Designing a nanobody against a PadR-like regulator

The target, a PadR-like transcriptional regulator from Vulcanisaeta, poses a mixed chemical problem. Its largely helical site sets greasy leucine, methionine and isoleucine side chains among acidic and basic ones, so a binder must cover the former while accommodating the latter. All structures and binding effects here are computed estimates that only experiments could confirm.

Target sequence: MSQKALNRLMIKLTKENLWIYIVKLLMERPMYGYEIAKEIRERFNIDITNVGVYVVLYKMERDGLLETFISNGSKMYRLRPDTIELWLRARDFISSILKQVFNCGVDCGPGKT

Starting nanobody: QVQLVESGGRLVQTGGSLRLSCAASGDTFSINLMGWFRQAPGKEREFVAAIFVSDDYPYYADSVAGRFTISRDNAKNTVALQMNSLKPEDTAIYYCAAFARTSSNGLAVYWGQGTQVTVSS

In silico complex, binder last:
């Protein structure tokens, strides 16, 4: 039995959609790029290089999801206004999938029925 | 758990002003961001304004920038929205929202009941 489909799903929901994790972090506070990279690996256990995180940050800034400013001589990232709404729509979309496919709401944790 | 209660919504004339208030209670120590969203009949909910607890930096949707001002009183766990130069398109139910850290690396979102703002021509 191949594990490829599950692995693909995990990559799609983490590395390939890292923006949902980055926005979540930046809803807590603005961060330097190195802080974002550290938090991604430590809080979410996502195996991605610093270069990989900076590529995503660049794309997010280009796409208008983030902005940057200088703090203590270094570049910090913070959300642009519209990003909060986009993140909430993404959360609602994922929640709908959990309900429709796995027949669970907020209670999809391990050991739940 | 966080409870949010909005107040201040009412009927006003075009060009008028209105101040909304939102009080947070319960486990407020972990709130990182408070803000306002609105929903007009037949439309999707849209972002209006938010303020970060960490540095009181305000964010505004383009449609309200320059007309609305968000502010926060940390001692009372309240957020306010001063709305000036109101237009009929500002008519909506306005919802307060709070985004709070959880102990499990999550971010919980809490919503108020909403307060109706109606701007007449």
């Amino acid at each position: 039995m191949s594990q490829k489909a599950l692995n693909r799903l995990m990559i799609k929901l983490t590395k390939e959609n890292l923006w949902i994790y980055i926005v979540k972090l930046l809803m807590e506070r603005p961060m330097y790029g190195y802080e974002i990279a550290k938090e991604i690996r430590e809080r979410f256990n996502i195996d991605i290089t610093n270069v990989g995180v900076y590529v995503v940050l660049y794309k997010m800034e280009r796409d208008g999801l983030l902005e940057t400013f200088i703090s203590n001589g270094s570049k910090m990232y913070r959300l642009r206004p519209d990003t909060i709404e986009l993140w909430l729509r993404a959360r609602d979309f994922i929640s709908s999938i959990l309900k429709q496919v796995f027949n669970c709401g907020v209670d999809c944790g391990p050991g739940k029925t | 758990q966080v409870q949010l209660v909005e107040s201040g919504g009412r009927l006003v004339q075009t060009g008028g002003s209105l101040r909304l208030s939102c009080a947070a209670s319960g486990d407020t120590f972990s709130i990182n961001l408070m803000g306002w969203f609105r929903q007009a009949p037949g439309k999707e909910r849209e972002f209006v304004a938010a303020i970060f607890v960490s540095d009181d930096y305000p964010y505004y949707a383009d449609s309200v920038a320059g007309r609305f001002t968000i502010s926060r009183d940390n001692a009372k766990n309240t957020v306010a929205l001063q709305m000036n130069s109101l237009k009929p398109e500002d008519t909506a139910i306005y919802y307060c929202a709070a985004f709070a850290r959880t102990s499990s690396n999550g971010l919980a979102v809490y919503w108020g009941q909403g307060t109706q703002v109606t701007v007449s021509s």

Residues are numbered sequentially along each chain, not by an antibody scheme. Every swap is in the binder, and each variant is built from and compared with the best design so far.

1. Problem: What does N105→G in CDR3 do?

Solution: The variant is much less likely to bind, by the model. N105 hydrogen-bonds through the backbone with target K24 and rests against target R43. With glycine, no reliable binding geometry emerges, perhaps because this loop, in its present setting, needs the side chain's support.

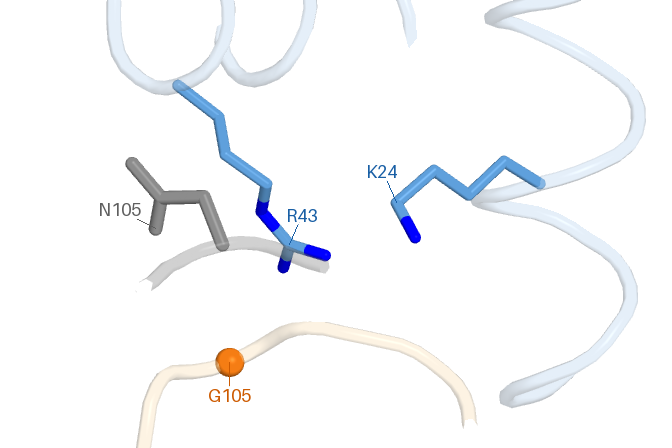
N105→G near target K24 and R43, with the old side chain gray, the new residue orange and the target's residues blue. Only one of the repeated predictions is pictured each time, with dashes for its possible hydrogen bonds; a bond that most other predictions lack is treated as absent in the text.

2. Problem: How does N32→V in CDR1 fare?

Solution: Predicted binding becomes less likely. N32 lies against target E28, while the valine variant cannot be placed with confidence. A branched, greasy side chain may suit that acidic neighbor less than an amide does.

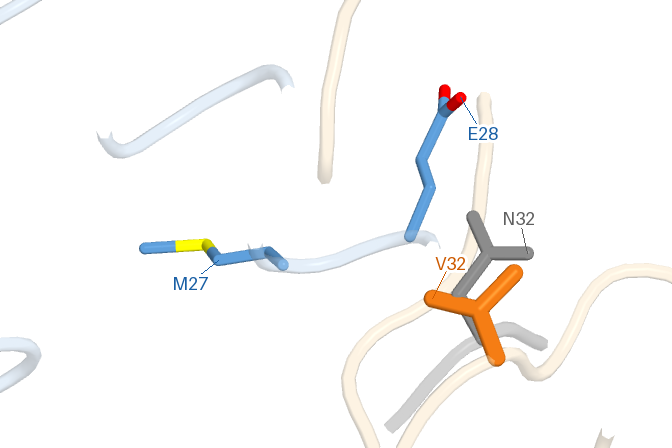
N32→V near target M27 and E28.

3. Problem: What follows from R101→Y/L107→Y in CDR3?

Solution: The modelled chance of binding falls sharply. R101 only grazes target E28, whereas L107 nestles against target K24 and M27. The variant's placement is uncertain. A ring may crowd the leucine's space, but either swap could be responsible.

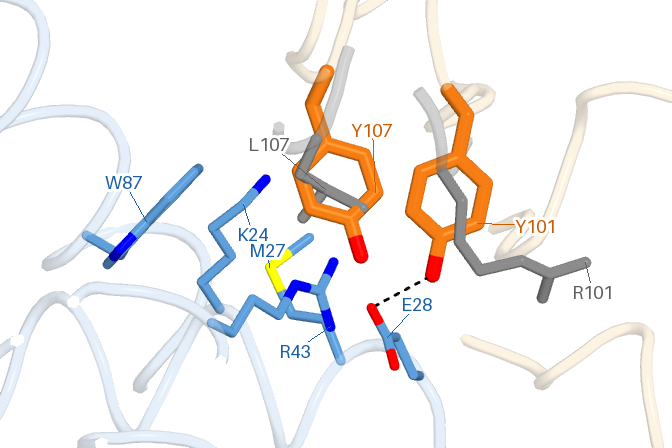
R101→Y/L107→Y near target K24, M27, E28 and R43.

4. Problem: What about L33→F/V109→I, in CDR1 and CDR3?

Solution: By the model, this pair is less likely to bind. L33 brushes target M27 and I84, and V109 brushes target L88 and R91. Enlarging both leaves no dependable complex, so these light contacts need not signal room to fill.

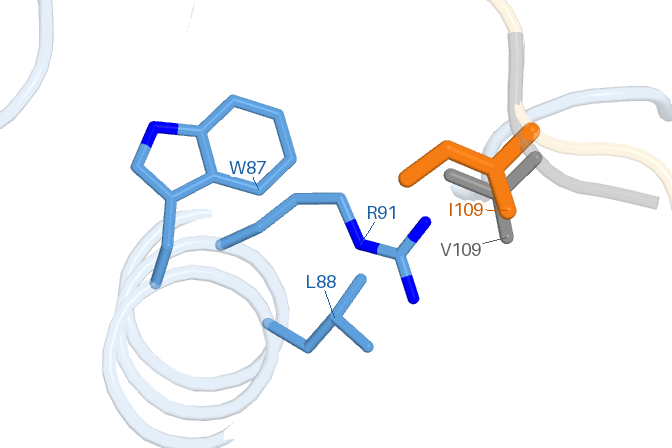
V109→I near target W87, L88 and R91.

5. Problem: How does CDR2 take F52→E/Y59→W?

Solution: Binding is far less likely in the model. F52 covers target M27, while Y59 lies along target L79 and P81 and hydrogen-bonds to the L79 backbone. No convincing arrangement remains. Charge beside methionine and a bulkier ring lacking the hydroxyl are both plausible causes.

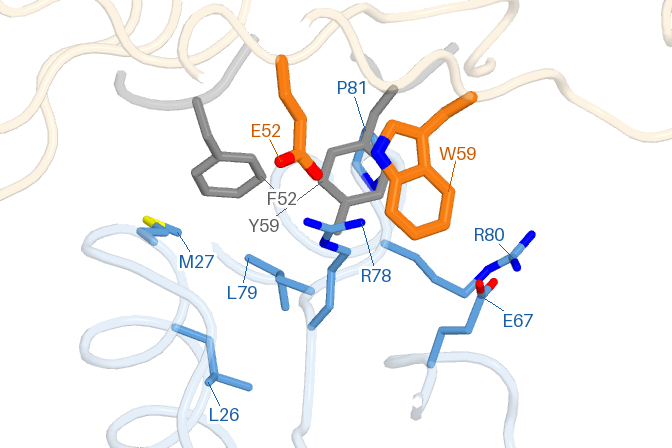
F52→E/Y59→W near target M27, L79 and P81.

6. Problem: What comes of T28→V/P58→L, in CDR1 and CDR2?

Solution: The variant is about as likely to bind, by the model, and is not kept. Neither position holds a steady target contact before or after. Binder Y59 gains contact with target I84, without evident benefit.

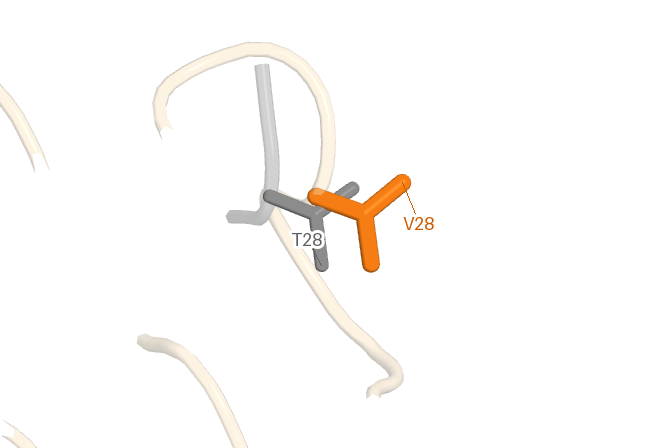
T28→V, with no target residue close enough to draw.

7. Problem: What is the effect of Y57→L in CDR2?

Solution: The model rates binding as less likely. Y57 leans on target R78 and hydrogen-bonds to it, and with leucine the complex is poorly defined. A flat aromatic face probably suits arginine better than a branched aliphatic group does.

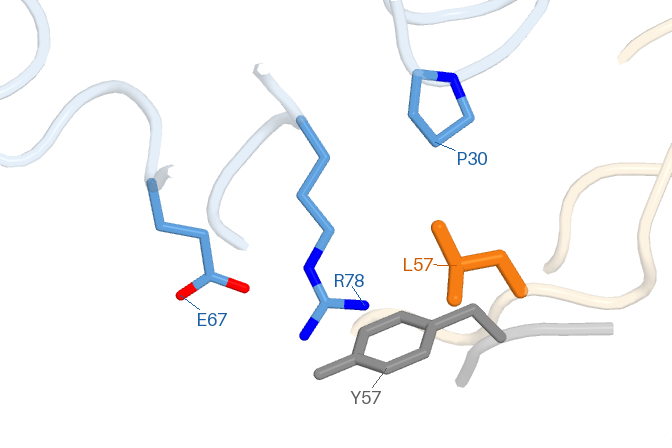
Y57→L near target P30, E67 and R78.

8. Problem: Where does D56→G in CDR2 lead?

Solution: This variant is more likely to bind, by the model, and becomes the best design so far. Neither residue steadily touches the target. Elsewhere, binder R45 gains a salt bridge to target E85, binder F52 reaches target P30, and binder F47 loses its backbone hydrogen bond with E85. The benefit appears indirect, possibly from a freer loop or the removed charge.

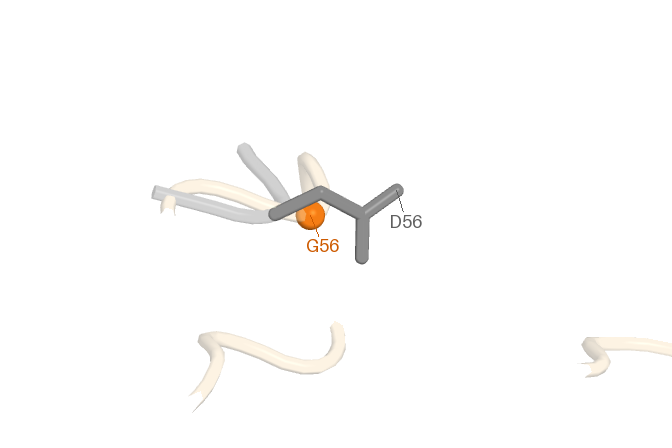
D56→G, with no target residue near enough to show.

9. Problem: What happens with N32→Y/F52→W, in CDR1 and CDR2?

Solution: The pair makes predicted binding much less likely. N32 meets target E28, and F52 now sits against target E28, R29 and P30. The variant finds no trustworthy fit, suggesting that two larger residues may overcrowd this stretch.

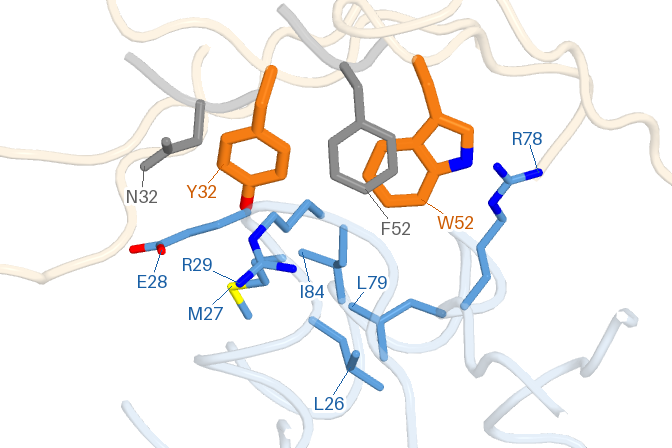
N32→Y/F52→W near target M27, E28 and R29.

10. Problem: How does Y59→R/F99→M, in CDR2 and CDR3, compare?

Solution: It is far less likely to bind, by the model. Y59 touches target L79 and bonds to its backbone, while F99 covers the greasy patch of target M27, I84 and L88. The new complex is unresolved. Flexible chains may replace these rings poorly, though their separate effects are unknown.

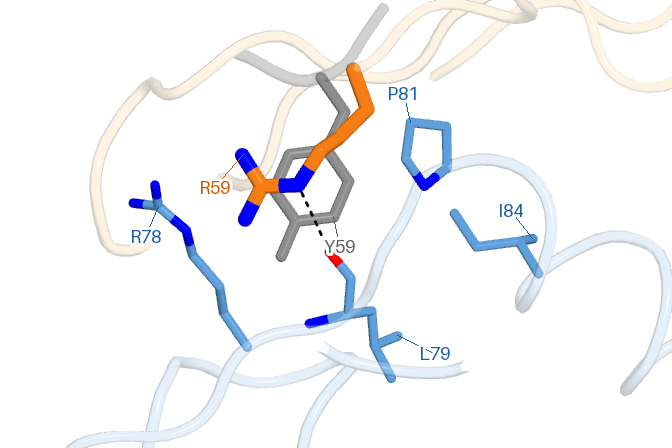
Y59→R near target R78, L79, P81 and I84.

11. Problem: What does F52→Y in CDR2 change?

Solution: Binding becomes more likely in the model, and the swap is kept alongside G56. The ring stays against target R29 and P30, trades E28 for M27, and gains a hydrogen bond to the target's L26 backbone, a plausible source of the improvement. Binder L33 also settles against target I84. Binder F47 regains its backbone bond and side-chain contact with target E85, while binder R45 loses its salt bridge.

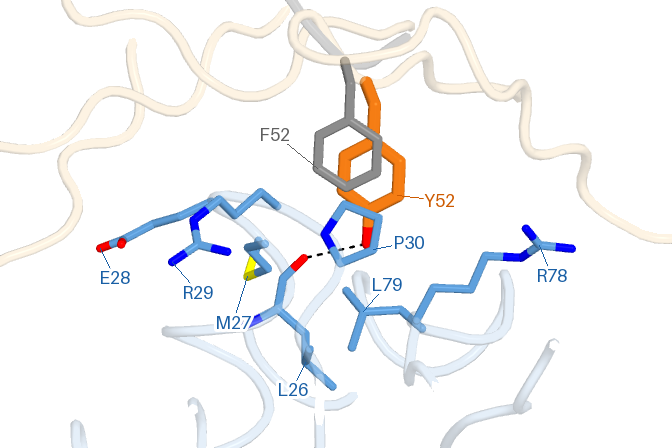
F52→Y near target L26, M27, R29 and P30.

12. Problem: What results from Y52→Q/N105→G, in CDR2 and CDR3?

Solution: By the model, the variant is much more likely to bind, and both swaps carry forward. Q52 keeps contact with target P30 and replaces the L26 bond with hydrogen bonds to the target's M27 and E28 backbone. G105 retains the backbone bond with target K24 and adds one with R43. Binder Y59 gains target I84 but loses R80 and its L79 hydrogen bond. A slim amide and a flexible glycine may ease the approach of polar groups. Neither earns sole credit, and glycine's poor showing in variant 1 suggests that its effect depends on context.

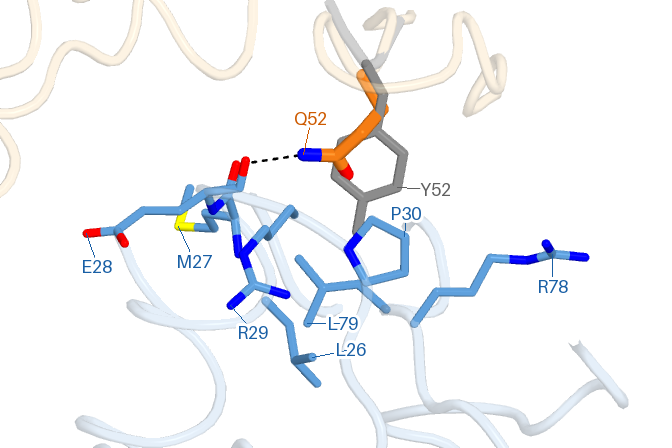
Y52→Q near target L26, M27, E28 and P30.

13. Problem: What difference does Y57→F in CDR2 make?

Solution: The predicted likelihood of binding is essentially unchanged, so tyrosine stays. Phenylalanine gives up hydrogen bonds to target E67 and R78 but still rests on R78. Together with the leucine result, this suggests that the ring matters more than the hydroxyl.

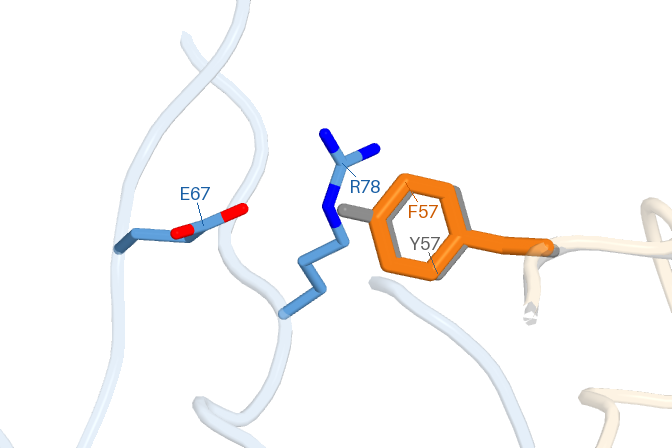
Y57→F near target E67 and R78.

14. Problem: How does S30→N/V53→L, in CDR1 and CDR2, perform?

Solution: The model finds binding about equally likely, and the pair is set aside. Neither the old nor the new residues engage the target consistently. Binder V109 moves against target L88, to no clear advantage.

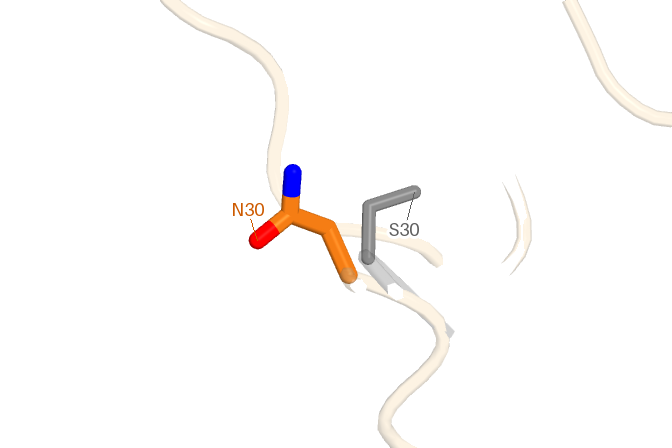
S30→N, with no target residue within drawing range.

15. Problem: What is the outcome of N32→D/Y59→V, in CDR1 and CDR2?

Solution: Modelled binding is far less likely. D32 still touches target E28, now putting like charges together. V59 keeps target P81 and gains R80 but loses L79 and I84. Binder L33 also leaves I84, and binder Q52 loses target P30 and its E28 bond. New hydrogen bonds from binder Q52 and S54 to the target backbone do not compensate. Repulsion and lost hydrophobic cover could both contribute.

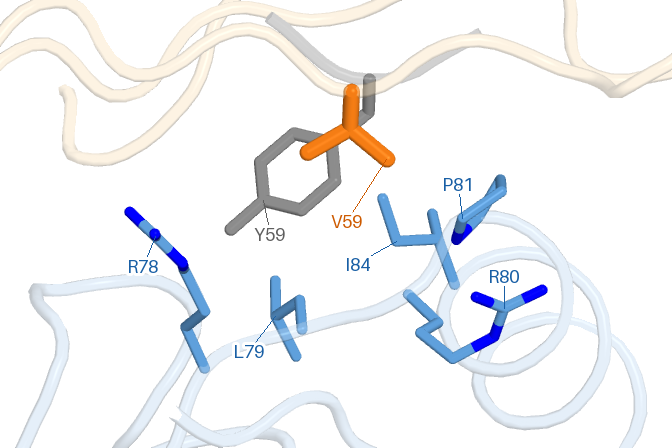
Y59→V near target L79, R80, P81 and I84.

16. Problem: What does R101→K/G106→D in CDR3 bring?

Solution: The variant is much less likely to bind, by the model. Where R101 skims target E28, K101 forms a salt bridge, but it also approaches the positive target R43. G106 lightly touches target K24, whereas D106 has no lasting contact. Repulsion or the loss of glycine's flexibility may outweigh the new bridge.

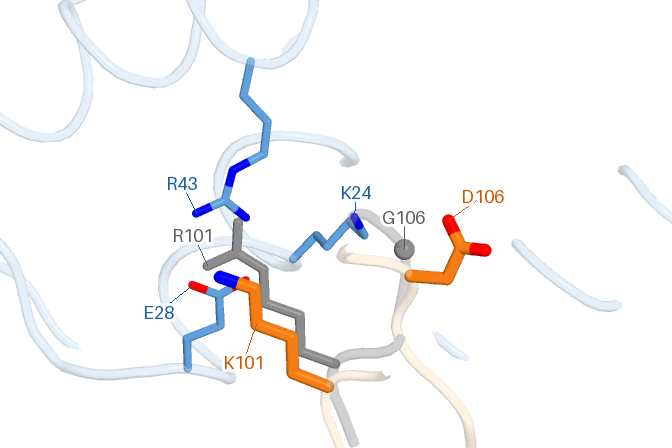
R101→K/G106→D near target K24, E28 and R43.

The best design overall is variant 12, which carries F52→Q/D56→G/N105→G relative to the start. It has a confidently modelled interface and is predicted to be much more likely to bind than the starting nanobody.

Final sequence: QVQLVESGGRLVQTGGSLRLSCAASGDTFSINLMGWFRQAPGKEREFVAAIQVSDGYPYYADSVAGRFTISRDNAKNTVALQMNSLKPEDTAIYYCAAFARTSSGGLAVYWGQGTQVTVSS

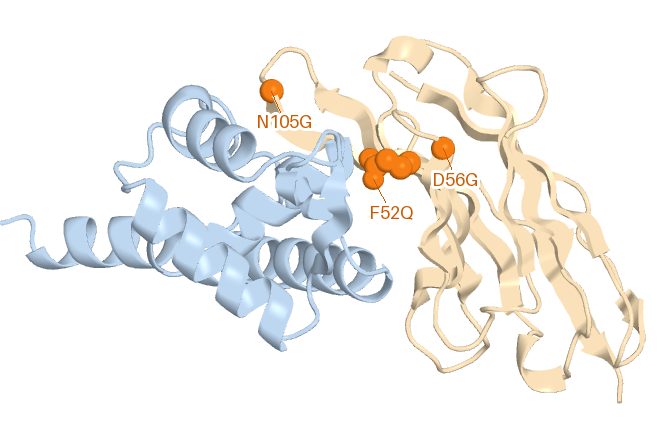
The final complex, with the target pale blue, the binder pale orange and the side chains that differ from the start as orange spheres.

The predictions favor a hydrophobic center with well-placed polar contacts around it. Binder L33, F99 and L107 cover target M27. Framework F37 and W111 join F99 on target L88, while binder F47 and Y59 cover target P81 and I84. Around this center, the model prefers an aromatic ring at binder 57 against target R78, a neutral amide at binder 32 beside target E28, and an uncharged hydrogen-bonding side chain at binder 52 facing the target backbone. Glycine is favored at binder 56, and at 105 in the later design that carries Q52.

The predictions argue against replacing binder N32 with valine or Y57 with leucine. Less certainly, since these swaps come in pairs, they discourage replacing Y59 or F99, adding bulk at binder 33 or 107, and placing like charges near target E28 or R43.